Designing a minibinder for a Brevibacillus VC0181 family protein

The target is an integrative and conjugative element protein of the VC0181 family from Brevibacillus, and the sequence here may be one domain of it.

Target sequence: MRNVYIDACSFEKMKKLTIEYPHYENGGLLFGRMNPEWIRIYDVSDAGQNAIRTKYGVTFDSSYLQQYTEERLKEDIFVIGTWHSHPAPYGLDPSPIDISTMRKMGKLFDEAYLPIYFIVKVEKNNFFANVYTIEERSVIRQEKFWMV

Starting binder, 93 residues: MKKESKKRITEEFKNLLRLLRALIAKSNEGPDFSDFIKLMKRIFEIVKKVNKEAAKEFLEQIIKFYAEAKGEMDEEEAKEIKEIMRELAELIE

The two are predicted to dock like this:
């Protein structure tokens, strides 16, 4: 199990983006670096101007994310996963669709560099997050992550 | 310099392929095929500069995508994706 670190500014950005759409899912990509021992998130994206946001899901703006991804590559930070928010009254557990998405990504990615997933929510000005990964084709919740 | 450029281009390929895979996985109500085709064409331009193994990996991804999504795409979209697959197969040969 890799240790998960996130830059404090990136974590705050997810919070701000979540608050922007309090009744819908928002989300985007996670950008950073990783090896067999750790993952560090240096930046997160929004879903883009043409994203489709519902209370059950968010469909990303692919053209926006292509441009965003190419810009982050200039700083040597790479696509390492996705994040999305759950609006009230939903909790931090992945939905059946979320589980299907995570399993599909796990099958598509190289086993040496499996992606991570953040599910987040805001309650009463507090921001909460669960982190998930794939191990042996199972969705596993990471017990903790660190802000740096 | 040549080694660094090759390493950089290989990392660009891997990163954009990861983006494509993430977008495919997140497509709950069907993908925007025109945007996916644009991304595939961008990845194709990069993979030409990498190597045959990378081209094979990309082709395998497009084949899987096409098999799963062909019922949802129109004739023109299917034709464009099949053309990308044909061009990749030629690079691998």
């Amino acid at each position: 199990m890799r240790n998960v670190y996130i830059d404090a500014c990136s974590f705050e950005k997810m919070k701000k983006l979540t608050i922007e759409y309090p009744h819908y899912e928002n989300g985007g990509l996670l950008f950073g670096r990783m090896n067999p021992e750790w993952i560090r998130i240096y930046d997160v994206s929004d879903a883009g101007q043409n994203a489709i946001r519902t209370k059950y899901g968010v469909t990303f703006d692919s053209s926006y994310l292509q441009q965003y991804t190419e810009e982050r590559l200039k700083e040597d930070i790479f696509v390492i996963g996705t994040w999305h928010s759950h609006p009230a009254p939903y909790g931090l557990d992945p939905s059946p669709i979320d589980i299907s998405t995570m399993r599909k990504m796990g099958k598509l990615f190289d086993e040496a560099y499996l992606p991570i997933y953040f599910i987040v929510k805001v309650e009463k000005n507090n921001f909460f997050a669960n982190v998930y990964t794939i191990e042996e084709r199972s969705v596993i919740r990471q017990e903790k992550f660190w802000m740096v | 310099m040549k080694k660094e450029s090759k390493k950089r281009i290989t990392e660009e390929f891997k990163n954009l392929l990861r983006l494509l895979r993430a977008l495919i996985a997140k497509s709950n109500e069907g993908p925007d095929f025109s945007d996916f085709i644009k991304l595939m064409k961008r990845i194709f331009e990069i993979v030409k500069k990498v190597n045959k193994e990378a081209a094979k990996e990309f082709l395998e991804q497009i084949i899987k995508f096409y098999a799963e999504a062909k019922g949802e795409m129109d004739e023109e979209e299917a034709k464009e994706i099949k053309e990308i697959m044909r061009e990749l197969a030629e690079l691998i040969e």

The target's site includes one helical stretch from Ser62 to Leu73, another from Ser100 to Leu108, and nearby strand and loop residues such as Phe60, Asp76, Phe78, Val79 and Phe109. The binder meets it with helices 1 and 2. All structures and binding outcomes here are computed, not measured. Each variant is made from and compared with the baseline, the best design so far, and edits always refer to the binder.

1. Is L23T predicted to weaken the interaction between binder and target? Result: Yes, sharply. The binder's Leu23, in helix 1, rests against the target's Phe60 and Ser62. With threonine the complex cannot be modelled reliably, so the new contacts are unknown. A shorter, more polar side chain probably covers the aromatic ring poorly.

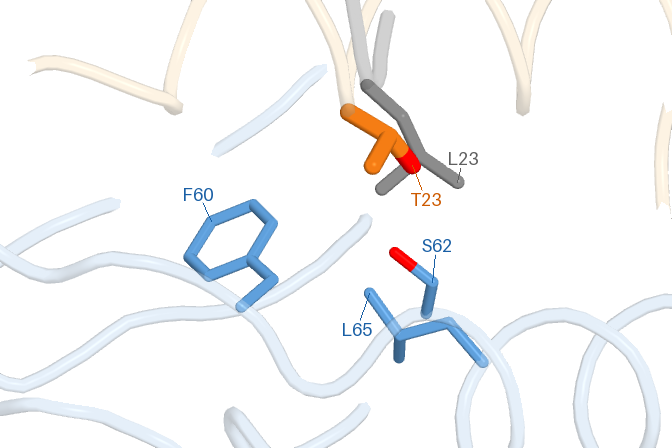
L23T beside the target's Phe60, Ser62 and Leu65, with the old side chain gray, the new one orange and target residues blue. Here and below, any dashes link polar atoms that lie close in one sampled model; the text goes by what most predictions agree on, which may be fewer bonds.

2. What's the verdict on L19T+A25W? Result: Unfavourable, with much weaker predicted binding. In helix 1, Leu19 lies against the target's Leu65, Gln66 and Thr69, and Ala25 against its Lys104 and Met105. No dependable placement emerges. Threonine may give up hydrophobic contact and tryptophan may crowd its neighbours, but the effects cannot be separated.

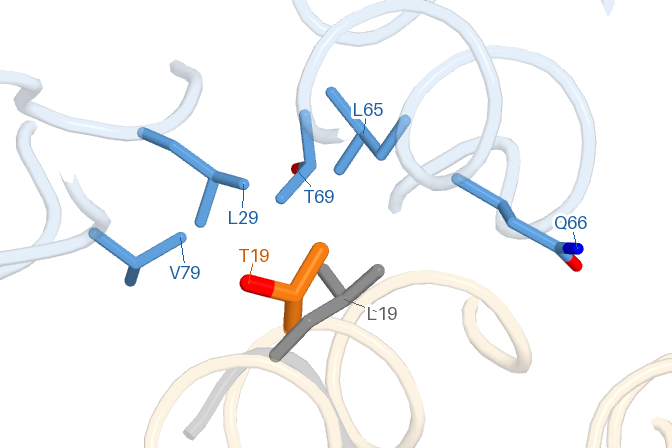
L19T overlaid on the baseline pose, near the target's Leu65, Gln66 and Thr69.

3. If you tried D35N+L39N, what outcome for binding would you anticipate? Result: A steep predicted decline. In helix 2, Asp35 touches the target's Ser62 and hydrogen-bonds to its Ser63, while Leu39 meets its Gln66. The variant's position is uncertain. Removing the charge near the target's Asp61 might seem helpful, but an altered hydrogen bond or the loss of leucine may outweigh that.

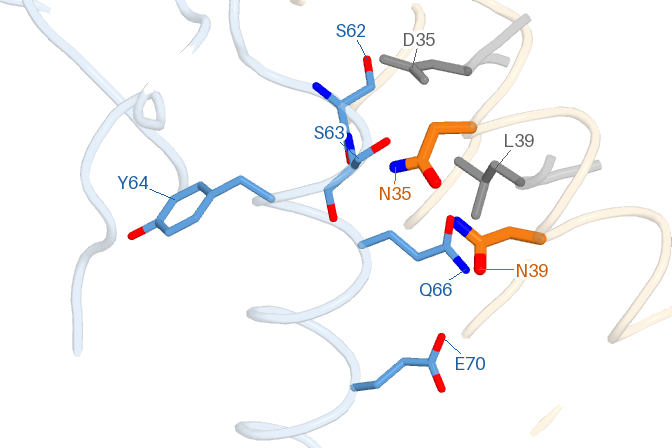
D35N+L39N overlaid on the baseline pose, near the target's Ser62, Ser63 and Gln66.

4. Does the L23A+A25D variant lose or gain predicted affinity relative to the baseline? Result: It loses a great deal. Alanine shortens the side chain facing the target's Phe60, and aspartate brings a charge beside its Lys104 and Met105. No trustworthy complex results. The loss echoes L23T, though aspartate may also contribute.

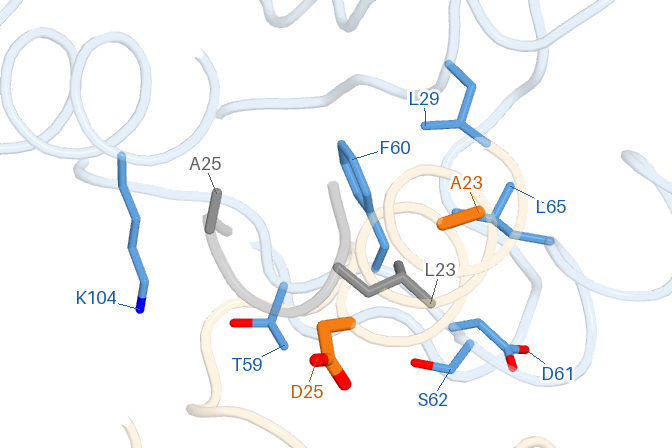
L23A+A25D overlaid on the baseline pose, near the target's Phe60, Ser62 and Lys104.

5. Does R21P weaken the modelled interaction? Result: Yes, severely. The binder's Arg21 lies across the target's Leu108 and Phe109 and hydrogen-bonds to the Leu108 backbone. The variant cannot be placed with confidence. Proline cannot supply that side-chain bond and probably disturbs helix 1 as well.

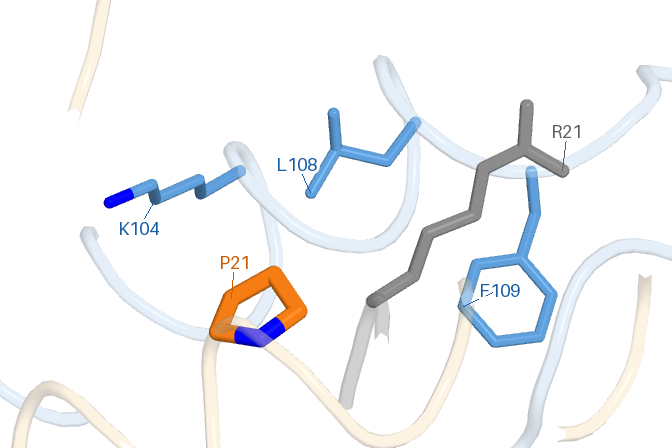
R21P overlaid on the baseline pose, near the target's Lys104, Leu108 and Phe109.

6. What's the verdict on M40A+G71D? Result: Unfavourable, with weaker predicted binding. Position 40 in helix 2 and position 71 in helix 3 make no lasting contact with the target before or after. Contacts therefore do not explain the result, though the binder's own fold may be affected.

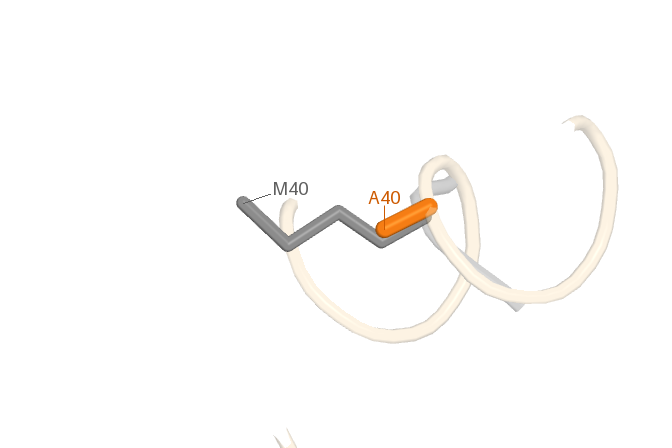
M40A, with no target residue close enough to be drawn.

7. If you tried N15R+K38E, what would you anticipate? Result: A large decline in computed binding. The binder's Asn15, in helix 1, sits against the target's Phe78 and hydrogen-bonds to its Val79 backbone. Lys38, in helix 2, only grazes the target's Gln66. The new arrangement is unresolved. Arginine may be too long for the backbone bond, although the charge reversal could matter too.

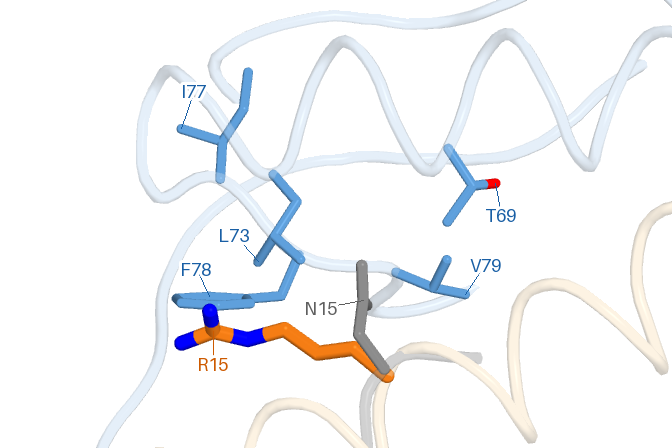
N15R overlaid on the baseline pose, near the target's Leu73, Phe78 and Val79.

8. Does R18K+L19Q lose or gain affinity? Result: It is predicted to lose heavily. The binder's Arg18, in helix 1, contacts the target's Val79 and Phe109 and hydrogen-bonds to the Val79 backbone. The modelling gives no reliable complex. Lysine keeps the charge but lacks arginine's flat hydrogen-bonding group, and glutamine puts a polar group near the target's Leu65. Either could be costly.

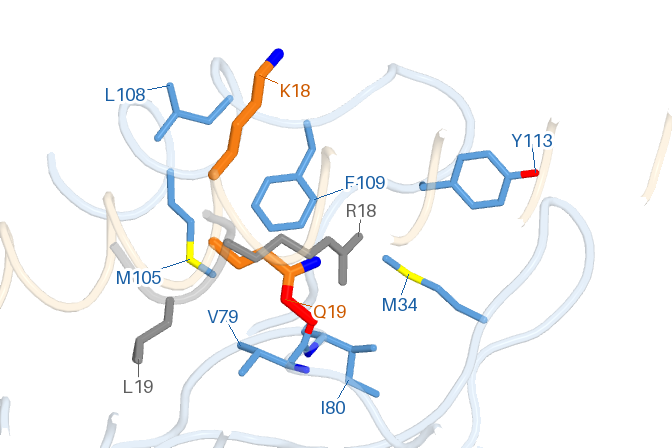
R18K+L19Q, with the target's Val79, Phe109 and Tyr113 among the residues drawn.

9. Is R21Y+L39F expected to weaken the interaction? Result: Yes, greatly. The binder's Tyr21 touches the target's Met105 and Leu108 but loses arginine's backbone bond and Phe109 contact. Phe39 still meets the target's Gln66. The binder shifts: its Lys26 reaches the target's His84, while its Ala25 leaves the target's Lys104 and its Asp35 leaves Ser62. The new contacts apparently fail to replace the old ones.

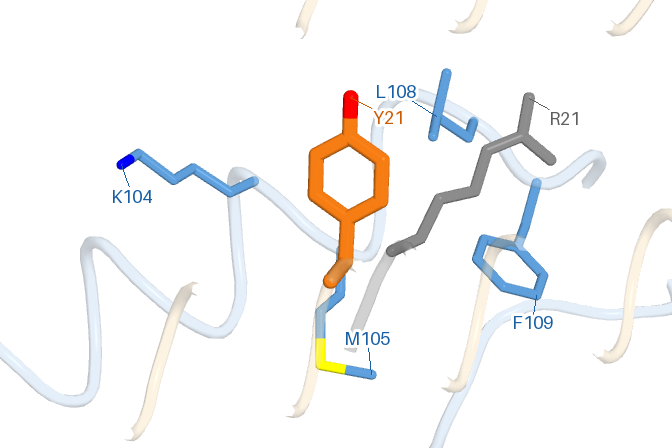
R21Y near the target's Met105, Leu108 and Phe109.

10. What's the verdict on K26T+N28F? Result: Neutral. Predicted binding is essentially unchanged. At the end of helix 1, Thr26 keeps lysine's contact with the target's Phe60 but loses Thr101. In the following loop, Phe28 settles against the target's Ile97, which asparagine only brushed. These positions may be tolerant, or the changes may cancel. Neither edit is kept.

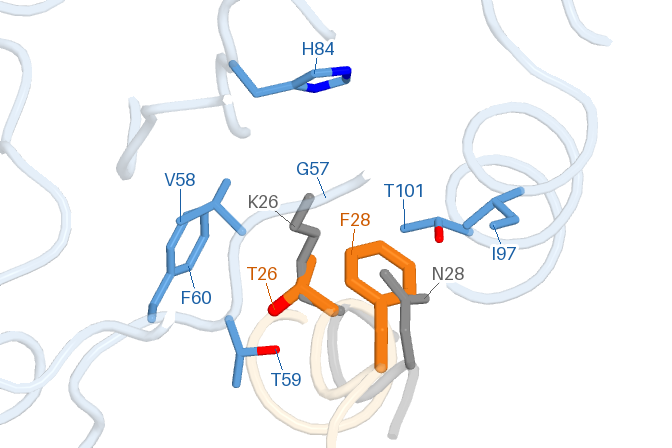
K26T+N28F near the target's Phe60, Ile97 and Thr101.

11. If you tried L23K+K38T, what would you expect for binding? Result: A sharp predicted decline. The binder's Lys23 hydrogen-bonds to the target's Ser62 but gives up Phe60, while position 38 still only skims the target's Gln66. The binder's Arg18 and Asp35 also lose their hydrogen bonds to the target's Val79 and Ser63. As with threonine and alanine, losing leucine's hydrophobic fit is a plausible cause.

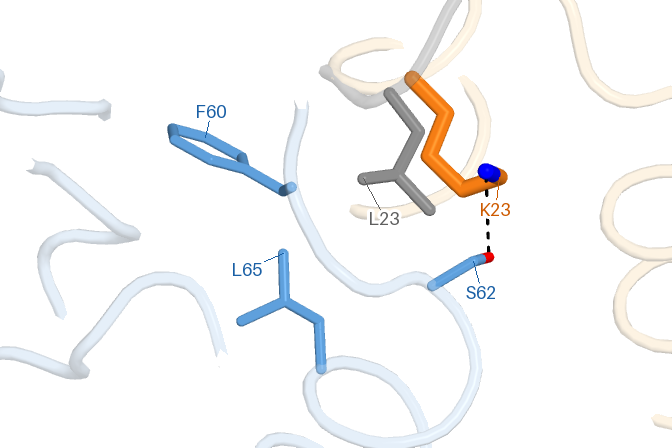
L23K beside the target's Phe60, Ser62 and Leu65.

12. Does N15Y+R21Y lose or gain affinity against the baseline? Result: It loses much of its predicted affinity. Both original side chains hydrogen-bond to the target's backbone, at Val79 and Leu108 respectively. The variant has no well-defined placement. Rigid aromatic rings probably cannot reproduce those bonds, though neither edit is tested alone.

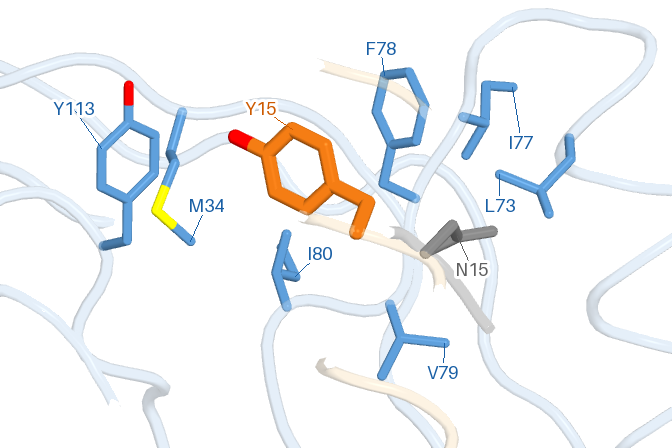
N15Y overlaid on the baseline pose, near the target's Phe78, Val79 and Ile80.

13. Does L19P weaken the computed interaction? Result: Yes, drastically. Proline replaces the leucine facing the target's Leu65, Gln66 and Thr69, and no credible complex is obtained. Like threonine and glutamine, it probably fills this space poorly, and it may also kink helix 1.

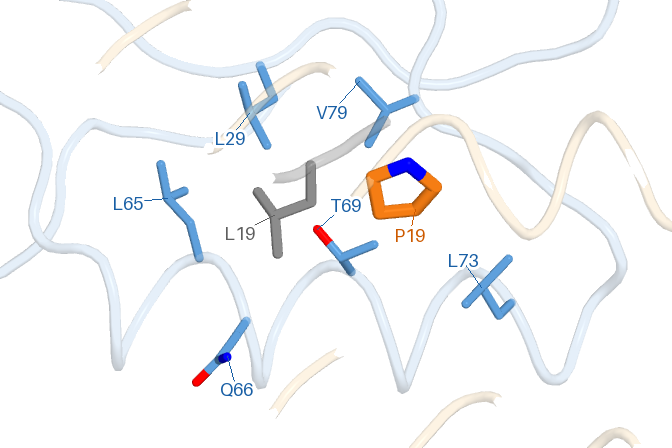
L19P overlaid on the baseline pose, near the target's Leu65, Gln66 and Thr69.

14. What's the verdict on E11K? Result: Favourable: predicted binding improves. The binder's Glu11, in helix 1, holds a negative charge near the target's Asp76. Lysine removes that pairing and keeps the contact with the target's Phe78. The binder's Lys26 also gains a hydrogen bond to the target's Val58 backbone. No salt bridge to Asp76 appears in this model, so relief of repulsion is the likelier explanation. This variant becomes the baseline.

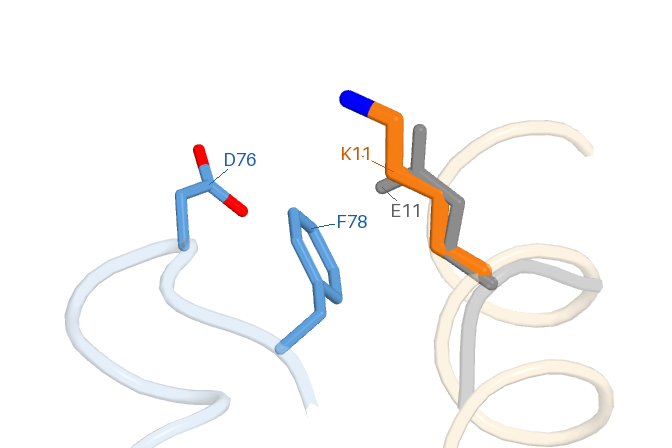
E11K beside the target's Asp76 and Phe78.

15. If you tried K14Y+A22V, what outcome would you anticipate? Result: An improvement in predicted binding. Both edits lie in helix 1. Position 14 has no persistent target contact either way, while Val22 keeps alanine's contact with the target's Met105 and adds Phe109. The binder's Lys11 now forms a salt bridge with the target's Asp76, its Leu16 reaches Thr69 and its Arg42 reaches Gln66. Meanwhile its Leu19 loses the target's Thr69, and its Lys26 loses Val58 and Thr101. Valine plausibly fills a hydrophobic gap, but its share cannot be separated from tyrosine's. Both edits are kept.

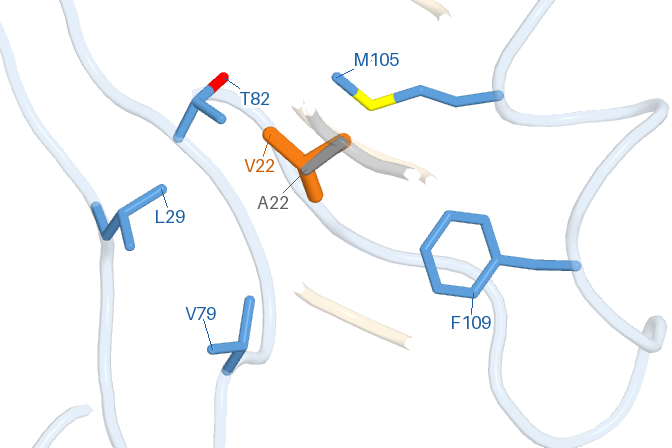
A22V near the target's Val79, Met105 and Phe109.

The best design overall carries E11K+K14Y+A22V. Its modelled interface is confident, and its predicted binding is much stronger than the starting binder's.

Final sequence: MKKESKKRITKEFYNLLRLLRVLIAKSNEGPDFSDFIKLMKRIFEIVKKVNKEAAKEFLEQIIKFYAEAKGEMDEEEAKEIKEIMRELAELIE

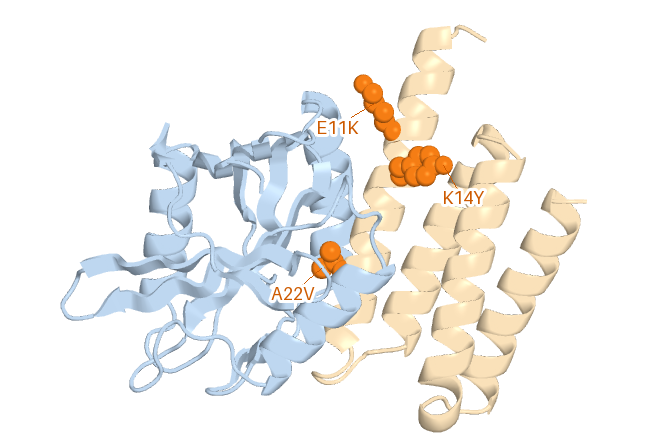
The final complex, with the target pale blue, the binder pale orange and side chains that differ from the start as orange spheres.

For this target, the predictions favor an intact helix 1 with well-fitted hydrophobic side chains: Leu19 against the target's Leu65 and Gln66, Leu23 against its Phe60, and probably Val22 against its Met105 and Phe109. They favor lysine over glutamate at binder position 11, facing the target's Asp76. They also support keeping the binder's Asn15, Arg18 and Arg21, which hydrogen-bond to the target's backbone, along with a small Ala25 and the helix 2 pair Asp35 and Leu39, although most of that evidence comes from combined edits. Binder positions 26 and 28 appear more forgiving. The changes to avoid are proline within helix 1, smaller or polar replacements for Leu19 and Leu23, and bulky substitutes for the backbone-bonding residues.